# Side-chain replacements in a minibinder against sirohydrochlorin cobaltochelatase

A cysteine at the end of a helix is the most distinctive residue of this site on sirohydrochlorin cobaltochelatase from Bacillota. Together with a proline and nearby isoleucines, it forms a nonpolar patch bordered by charged side chains and loop backbone.

Target sequence: MEKGLLIVGHGSRSLEAQSTFERVVNTVRQKISYPIVEGASMEFSQPNIPASVKKMVECGIDEILIIPYFLYEGIHIKEDIPRIIRELSDIYKNITFKMGQPIGLDSLLPELIVKRVSEMEERKSIEKRK

Starting minibinder, 64 residues: SPFERAAGTPEFHRTLRRLFRNAIDAGNNRVQLGFVRRVLQRALRIAEDPANRELLREVDRALQ

Predicted structure:
């Protein structure tokens, strides 16, 4: 059984925002022992979820884990992504789809805020040493 | 199969190169490299592609 990871972002018309998302996907790709790791966007950007799933299935993936790269549970999390998964399950009857919790529902995110504050305090300390 | 039909086209071979480039450049994730190797070998059995043949040699070296 071959597993794929699909990280789903909102998408953005901003090239810089999409580049940042792609860097997150690439970093996860290097850190996880999954055969294939890809990104997809809900709006504004390619590829979308169906396009990414098609590539994974064509490469022989049997199970796709979907992680929403969202801070909040909104209509995409509650309605749109689940609907797309149902539609894809009807197309790809031999593929298992699993949807995980969005990244905003994890204690690591508040810890990142604390880390960023510490970094700001260190810069202030350096400036005061003159 | 859909893979065999797709792998007969140069477009699919280009898609594989774009899809797999990052895993191959990193060269340190043996699960990903093993998967990439299997897909490239299967695609090359259907239609030869010189760039993907070279890519497979890169993968084989990274796995040694």
């Amino acid at each position: 059984m071959e597993k794929g990871l699909l990280i789903v972002g909102h998408g953005s018309r901003s090239l810089e925002a999409q580049s940042t998302f792609e860097r997150v996907v690439n970093t996860v790709r290097q850190k996880i022992s999954y055969p294939i790791v890809e990104g997809a966007s809900m709006e504004f950007s390619q590829p979308n979820i169906p396009a990414s799933v098609k590539k994974m299935v064509e490469c022989g993936i049997d199970e796709i884990l979907i992680i929403p790269y969202f801070l909040y549970e909104g209509i995409h999390i509650k309605e749109d992504i689940p609907r797309i998964i149902r539609e894809l399950s009807d197309i790809y009857k031999n593929i298992t789809f699993k949807m995980g919790q969005p990244i905003g529902l994890d204690s690591l995110l508040p810890e990142l805020i604390v880390k960023r504050v510490s970094e700001m305090e260190e810069r202030k300390s350096i400036e005061k040493r003159k | 199969s859909p893979f065999e039909r797709a792998a007969g086209t140069p477009e699919f071979h280009r898609t594989l190169r774009r899809l797999f480039r990052n895993a191959i450049d990193a060269g340190n994730n043996r699960v990903q490299l093993g998967f990439v190797r299997r897909v490239l070998q299967r695609a090359l059995r259907i239609a030869e592609d010189p760039a993907n043949r070279e890519l497979l040699r890169e993968v084989d070296r990274a796995l040694q």

Every structure and outcome described here is a computed prediction, and none has been tested experimentally.

In the starting design, the binder's third helix lays F35 against target E2, P35, C59 and I61, while binder R38 forms a salt bridge with target E2. Binder F3 and V39 also meet target C59, and binder L19 rests on target I36 and E38. Binder N29 and Q32 hydrogen-bond to the target's backbone. Each mutant is compared with the parent sequence, meaning the best design up to that point.

## D49->T

Replacing binder D49, a loop residue, with threonine makes the predicted affinity much higher. Neither side chain keeps a contact with the target. Elsewhere, binder P2, A6 and N22 come to rest on target V57, E58 and R29, respectively, while binder L19 leaves target E38 and binder N22 loses its hydrogen bond to target N26.

Removing a charge and adding a branched side chain may alter how the helices sit, but the contacts offer no direct explanation. This mutant becomes the parent sequence.

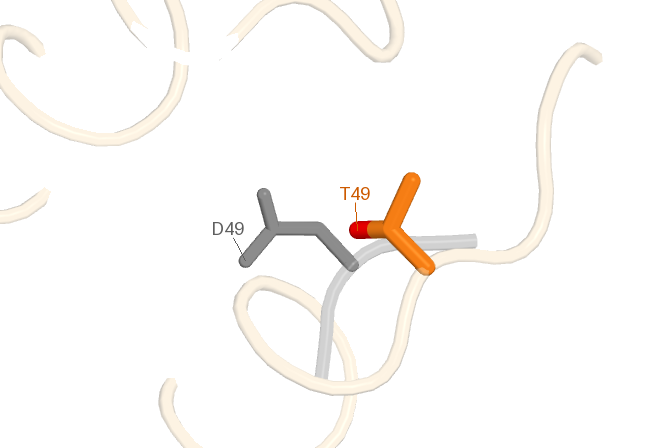
D49->T with the old binder laid onto the new pose, the old side chain gray and the new one orange; target residues, blue in close-ups, are too distant to appear here. These views use one predicted model apiece and draw its polar contacts as dashes; some don't hold up in repeat predictions, and the text doesn't count them.

## A51->V

With valine in place of binder A51, predicted affinity is about the same. This position in the fourth helix has no lasting contact with the target in either form, so the extra nonpolar bulk presumably has nothing to engage. Alanine stays.

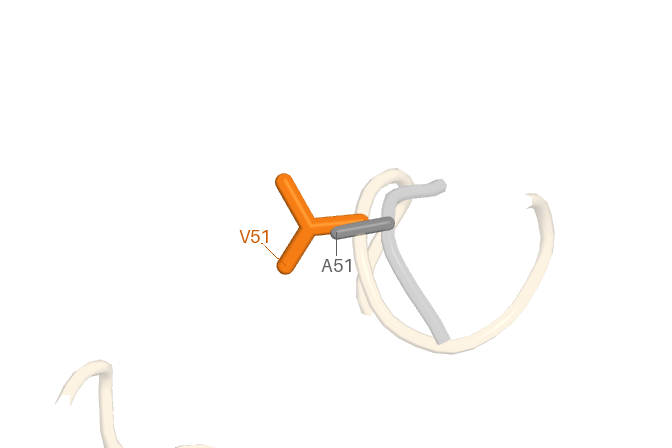
A51->V, with no target residue near enough to draw.

## N29->R

The mutant with arginine at binder loop position 29 is predicted to bind much worse. Asparagine hydrogen-bonds to the backbone of target R29 and I32, whereas the new arginine finds no stable partner. Binder A26 and V31 also lose packing, and binder R18 ends up near the similarly charged target R29. A short amide probably fits the distance to this backbone better than a long cation.

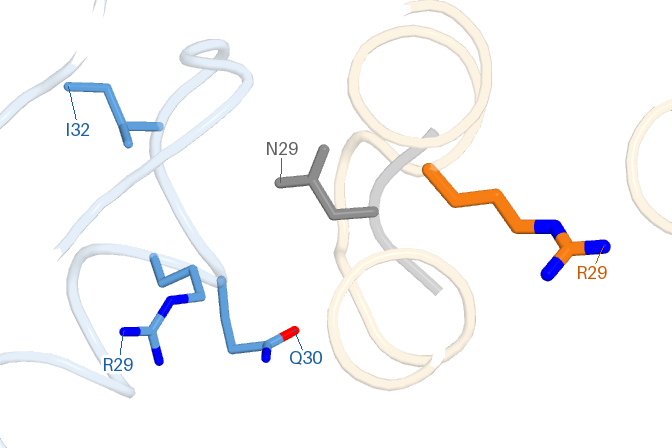
Binder N29->R beside target R29, Q30 and I32.

## N22->W

Tryptophan at binder position 22, in the second helix, is computed to be unfavorable. Like asparagine, it lies against target R29. Binder T15 gains contact with target K55, but binder A26 leaves target R29 and binder V31 leaves target P35. The large ring seems to disturb surrounding packing without finding a new partner of its own.

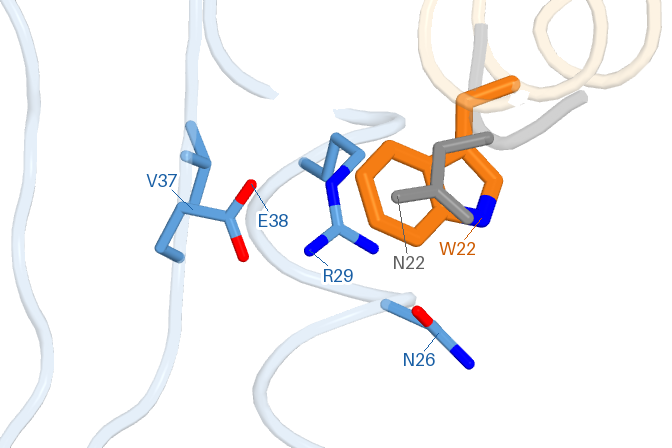
Binder N22->W with target N26, R29, V37 and E38.

## F12->I

Predicted affinity is lower when binder F12 becomes isoleucine. Phenylalanine only grazes target E58, and isoleucine only grazes target E58 and C59, so the contacts do not explain the drop. The aromatic ring may matter more for the binder's own packing.

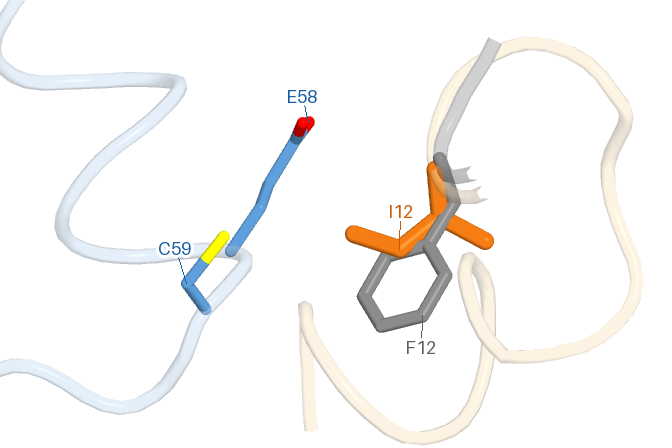
Binder F12->I near target E58 and C59.

## F3->Y

Changing binder F3, in the first helix, to tyrosine gives a mutant predicted to bind worse. The ring shifts from target C59 to E58. Binder F12 gains contact with target E58, and binder R42 hydrogen-bonds to the backbone of target C59, yet these do not compensate. The added hydroxyl may draw the ring away from the cysteine, which suits a nonpolar neighbor.

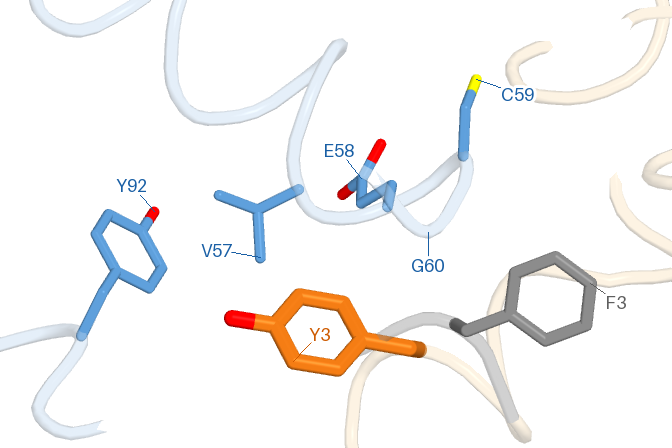
Binder F3->Y with target V57, E58, C59, G60 and Y92.

## Q32->D

Aspartate in place of binder Q32, in the third helix, is computed to be strongly unfavorable. Glutamine hydrogen-bonds to the backbone of target R29 and Y34 and leans on target P35. The mutant docks differently, with its aspartate in a salt bridge to target K55. Aspartate is shorter and cannot donate hydrogen bonds to backbone carbonyls, which likely removes an anchor for the earlier arrangement.

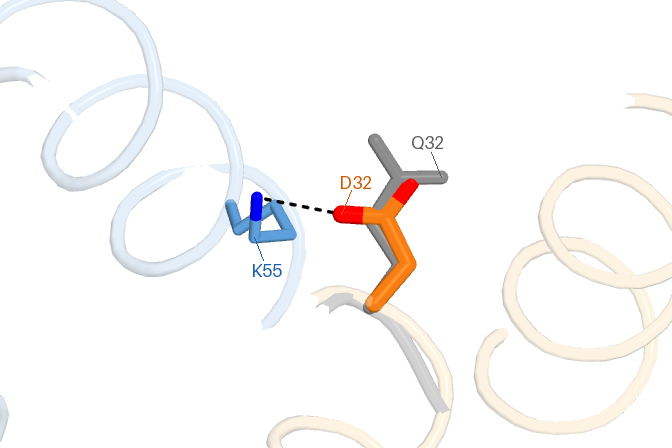
Binder Q32->D and target K55, with the old binder laid onto the new pose.

## P2->N

Exchanging binder P2 for asparagine lowers predicted affinity. Proline sits against target V57, while asparagine holds no contact. Binder F3 also leaves target C59 and binder A6 leaves target E58, although binder F12 now reaches both. A polar amide is plausibly a poor match for valine, loosening the first helix from the surface.

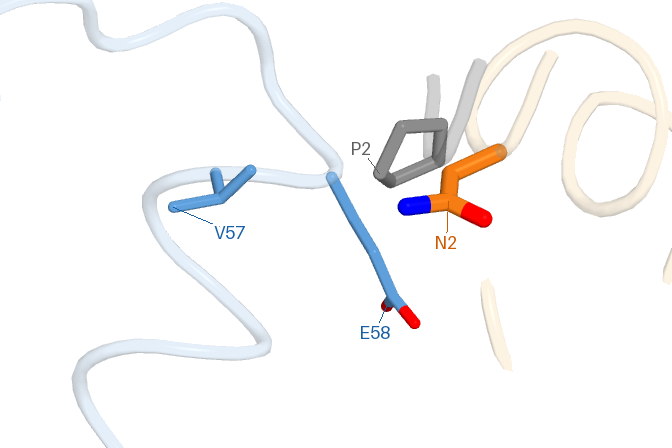
Binder P2->N beside target V57 and E58.

## F35->E

Predicted affinity is far lower with glutamate at binder position 35. Phenylalanine spans target E2, P35, C59 and I61, but the mutant cannot be placed reliably on the target, so its contacts are unknown. Burying a carboxylate in this mostly nonpolar patch, next to the acidic target E2, would probably be costly.

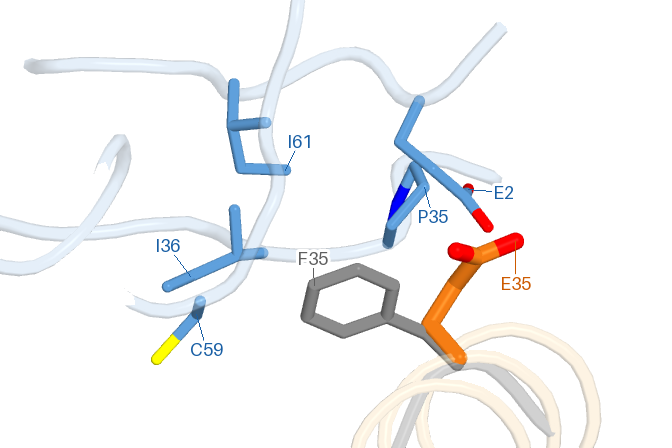
Binder F35->E, laid onto the earlier design's pose, with target E2, P35, I36, C59 and I61.

## L16->K

Lysine replacing binder L16, in the second helix, yields a mutant predicted to bind much worse. Leucine merely brushes target C59, and lysine makes fuller contact with it. Closer contact need not help when the chemistry is mismatched: the charged group may give up water here without gaining a partner, or may unsettle the binder's core.

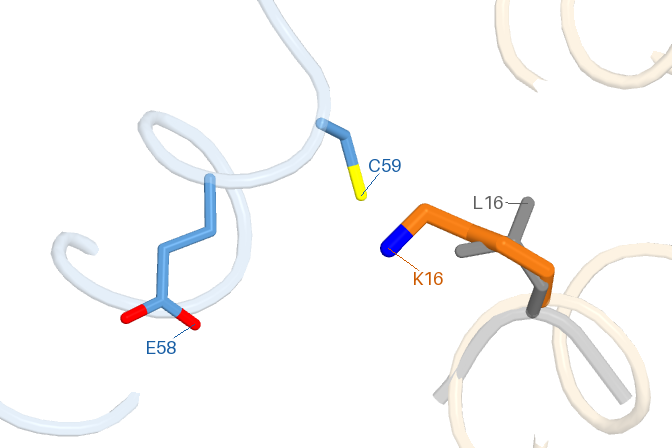
Binder L16->K near target E58 and C59.

## F3->M

Methionine at binder position 3 is computed to be favorable. It keeps phenylalanine's contact with target C59 and adds target E58. Binder P2 and F12 also settle against target E58, and binder T15 against target K55.

A flexible, nonpolar chain can apparently cover both residues at this helix end, where tyrosine trades one for the other. The parent sequence now carries D49->T and F3->M.

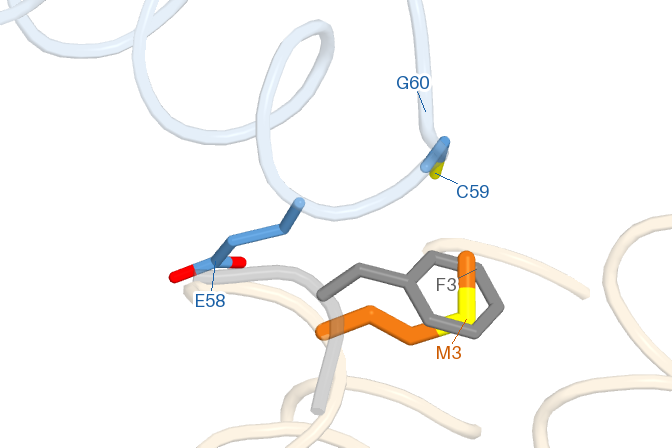
Binder F3->M with target E58, C59 and G60.

## L16->V

Shortening binder L16 to valine leaves predicted affinity essentially unchanged. Both side chains just skim target C59, and binder F12 loses its contact with target E58 at no evident cost. Read alongside the lysine mutant, this suggests that nonpolar character matters more here than exact size. Leucine is retained.

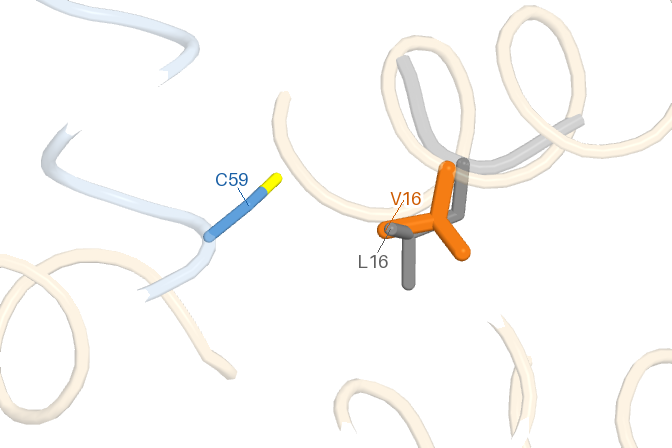
Binder L16->V beside target C59.

## P2->A

The mutant with alanine at binder position 2 is predicted to bind about as well as the parent sequence. Alanine touches target V57 and E58, just as proline does. A small nonpolar surface, which asparagine does not offer, thus seems sufficient even without the ring. Proline remains in place.

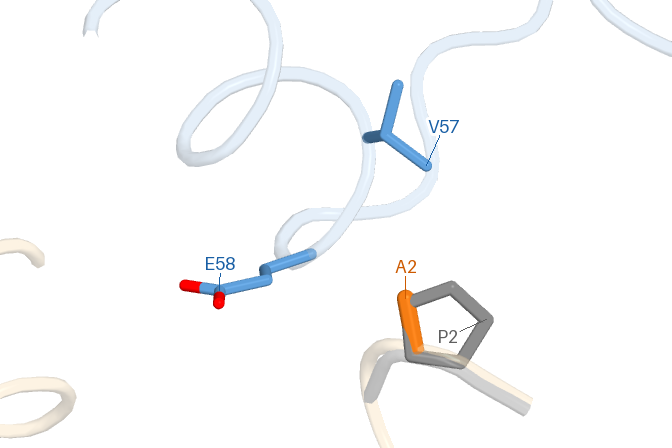
Binder P2->A with target V57 and E58.

## N29->W

Putting tryptophan at binder position 29 makes the predicted affinity lower. The hydrogen bonds from this position to the backbone of target R29 and I32 disappear, and the ring makes no lasting contact. Binder N28 picks up a bond to the backbone of target I32, perhaps a partial substitute, while binder T15 and A26 lose packing. As with arginine, a larger side chain seems unable to do the small amide's job.

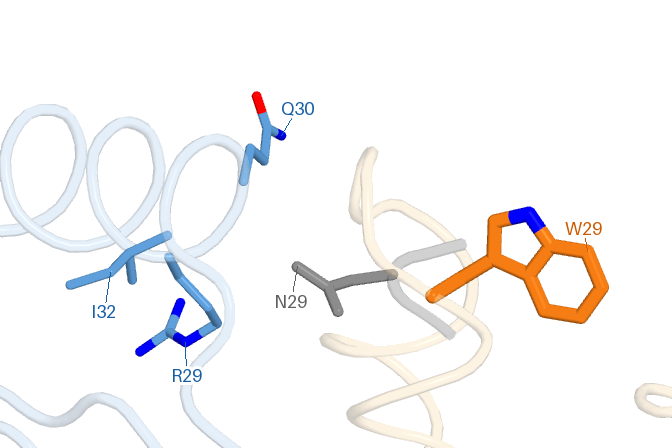
Binder N29->W near target R29, Q30 and I32.

## F35->K

Lysine at binder position 35 is computed to be highly unfavorable. In the parent sequence, phenylalanine covers target E2, P35, I36, C59 and I61; with lysine, no dependable arrangement of the complex emerges. Since both charges fare badly, even though lysine could in principle pair with target E2, the likely cause is the loss of a broad nonpolar face.

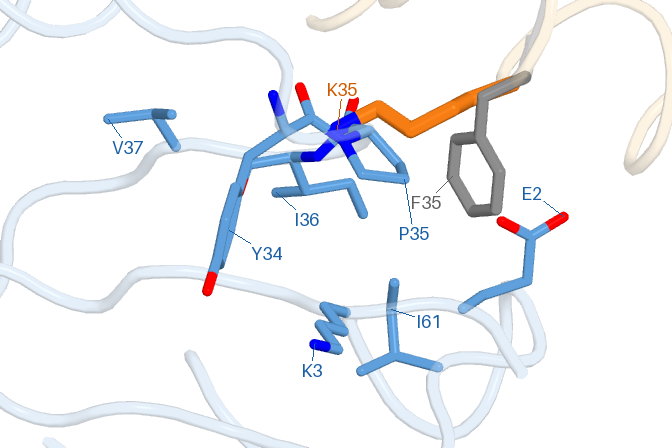
Binder F35->K, laid onto the earlier design's pose, among target residues including E2, P35, I36 and I61.

## Q32->F

When binder Q32 becomes phenylalanine, the mutant is predicted to bind far worse. The ring lies along target S33, Y34 and P35 but cannot reproduce glutamine's hydrogen bonds to the backbone of target R29 and Y34. Binder T15 and A26 lose their contacts, and binder R18 approaches the positive target R29. Packing alone appears to be a poor exchange for satisfying these polar backbone groups.

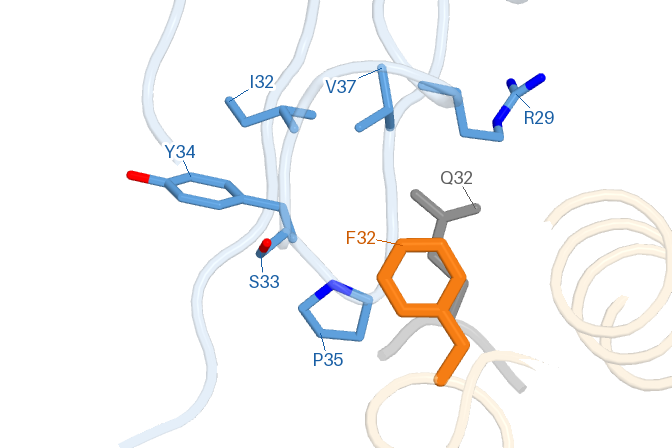
Binder Q32->F with target R29, I32, S33, Y34, P35 and V37.

## L19->P

Proline in place of binder L19 sharply lowers predicted affinity. It still touches target I36, as leucine does, but binder P2, A6 and F12 all leave target E58. Binder V31 gains target Y34, and binder R18 comes close to the like charge of target R29. Proline lacks the backbone hydrogen that a helix needs, so it probably distorts the second helix and shifts distant contacts.

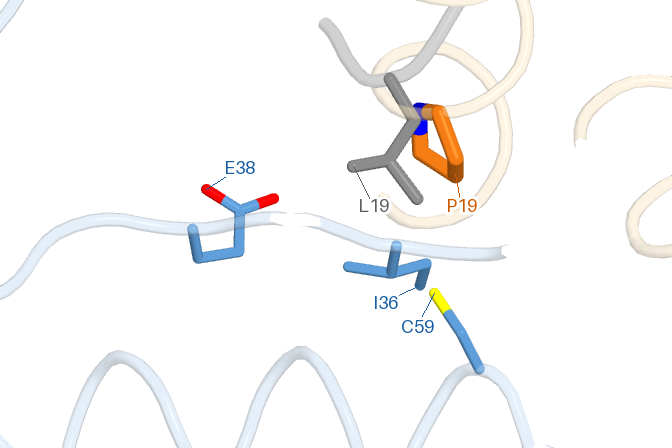
Binder L19->P with target I36, E38 and C59.

## Q32->R

Arginine at binder position 32 is computed to be roughly neutral. It preserves the hydrogen bonds to the backbone of target R29 and Y34 and adds one to that of target I32, while keeping its packing against target R29 but not P35. A long hydrogen-bond donor seems to be what this position needs.

Binder T15 and A26 lose their contacts here too, so those losses alone are unlikely to explain the phenylalanine result. The parent sequence keeps glutamine.

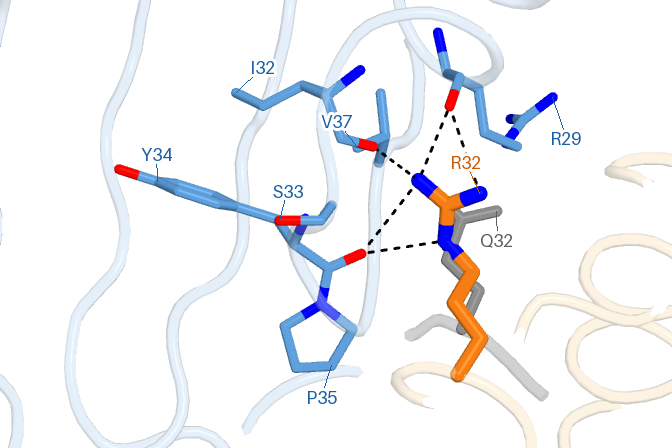
Binder Q32->R with target R29, I32, S33, Y34, P35 and V37.

## The design with D49->T and F3->M

The best design overall combines D49->T and F3->M. It is predicted to bind much better than the starting design, and its interface is modelled with confidence.

Final sequence: SPMERAAGTPEFHRTLRRLFRNAIDAGNNRVQLGFVRRVLQRALRIAETPANRELLREVDRALQ

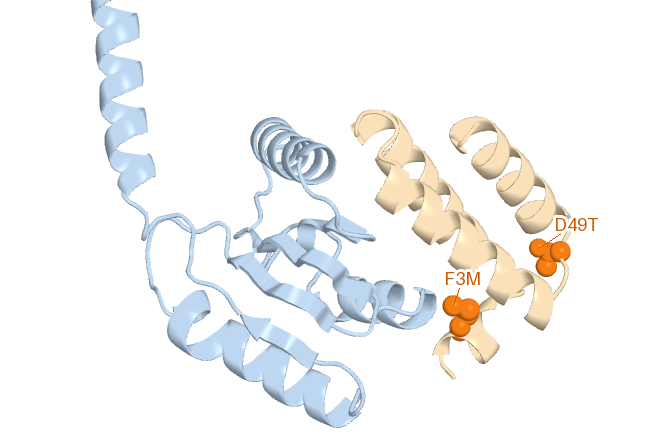
The whole final complex, with the target pale blue, the binder pale orange and the side chains that differ from the start shown as orange spheres.

## What this target wants from a binder

The predictions favor nonpolar cover for the patch formed by target P35, I36, C59 and I61. Binder F35 supplies a broad aromatic face there, supported by L19 and V39. At the target's helix end, V57 to C59, they favor methionine over either aromatic tested at binder position 3, and a compact nonpolar residue, proline or alanine, at position 2.

Along the target backbone from R29 to Y34, they favor hydrogen-bond donors of suitable length: asparagine at binder position 29, and glutamine or arginine at 32. In the final model, binder R18 and R38 form salt bridges with target E38 and E2, respectively, though no mutant tests them. Away from the interface, threonine is strongly preferred to aspartate at binder position 49, probably through an indirect effect.

The predictions argue against either charge at binder position 35, lysine at 16, aspartate or phenylalanine at 32, bulky replacements at 22 and 29, isoleucine at 12, asparagine at 2 and proline at 19. Several of these add contacts somewhere and still lower predicted affinity, so a new contact is best weighed against the hydrogen bonds and nonpolar packing it displaces.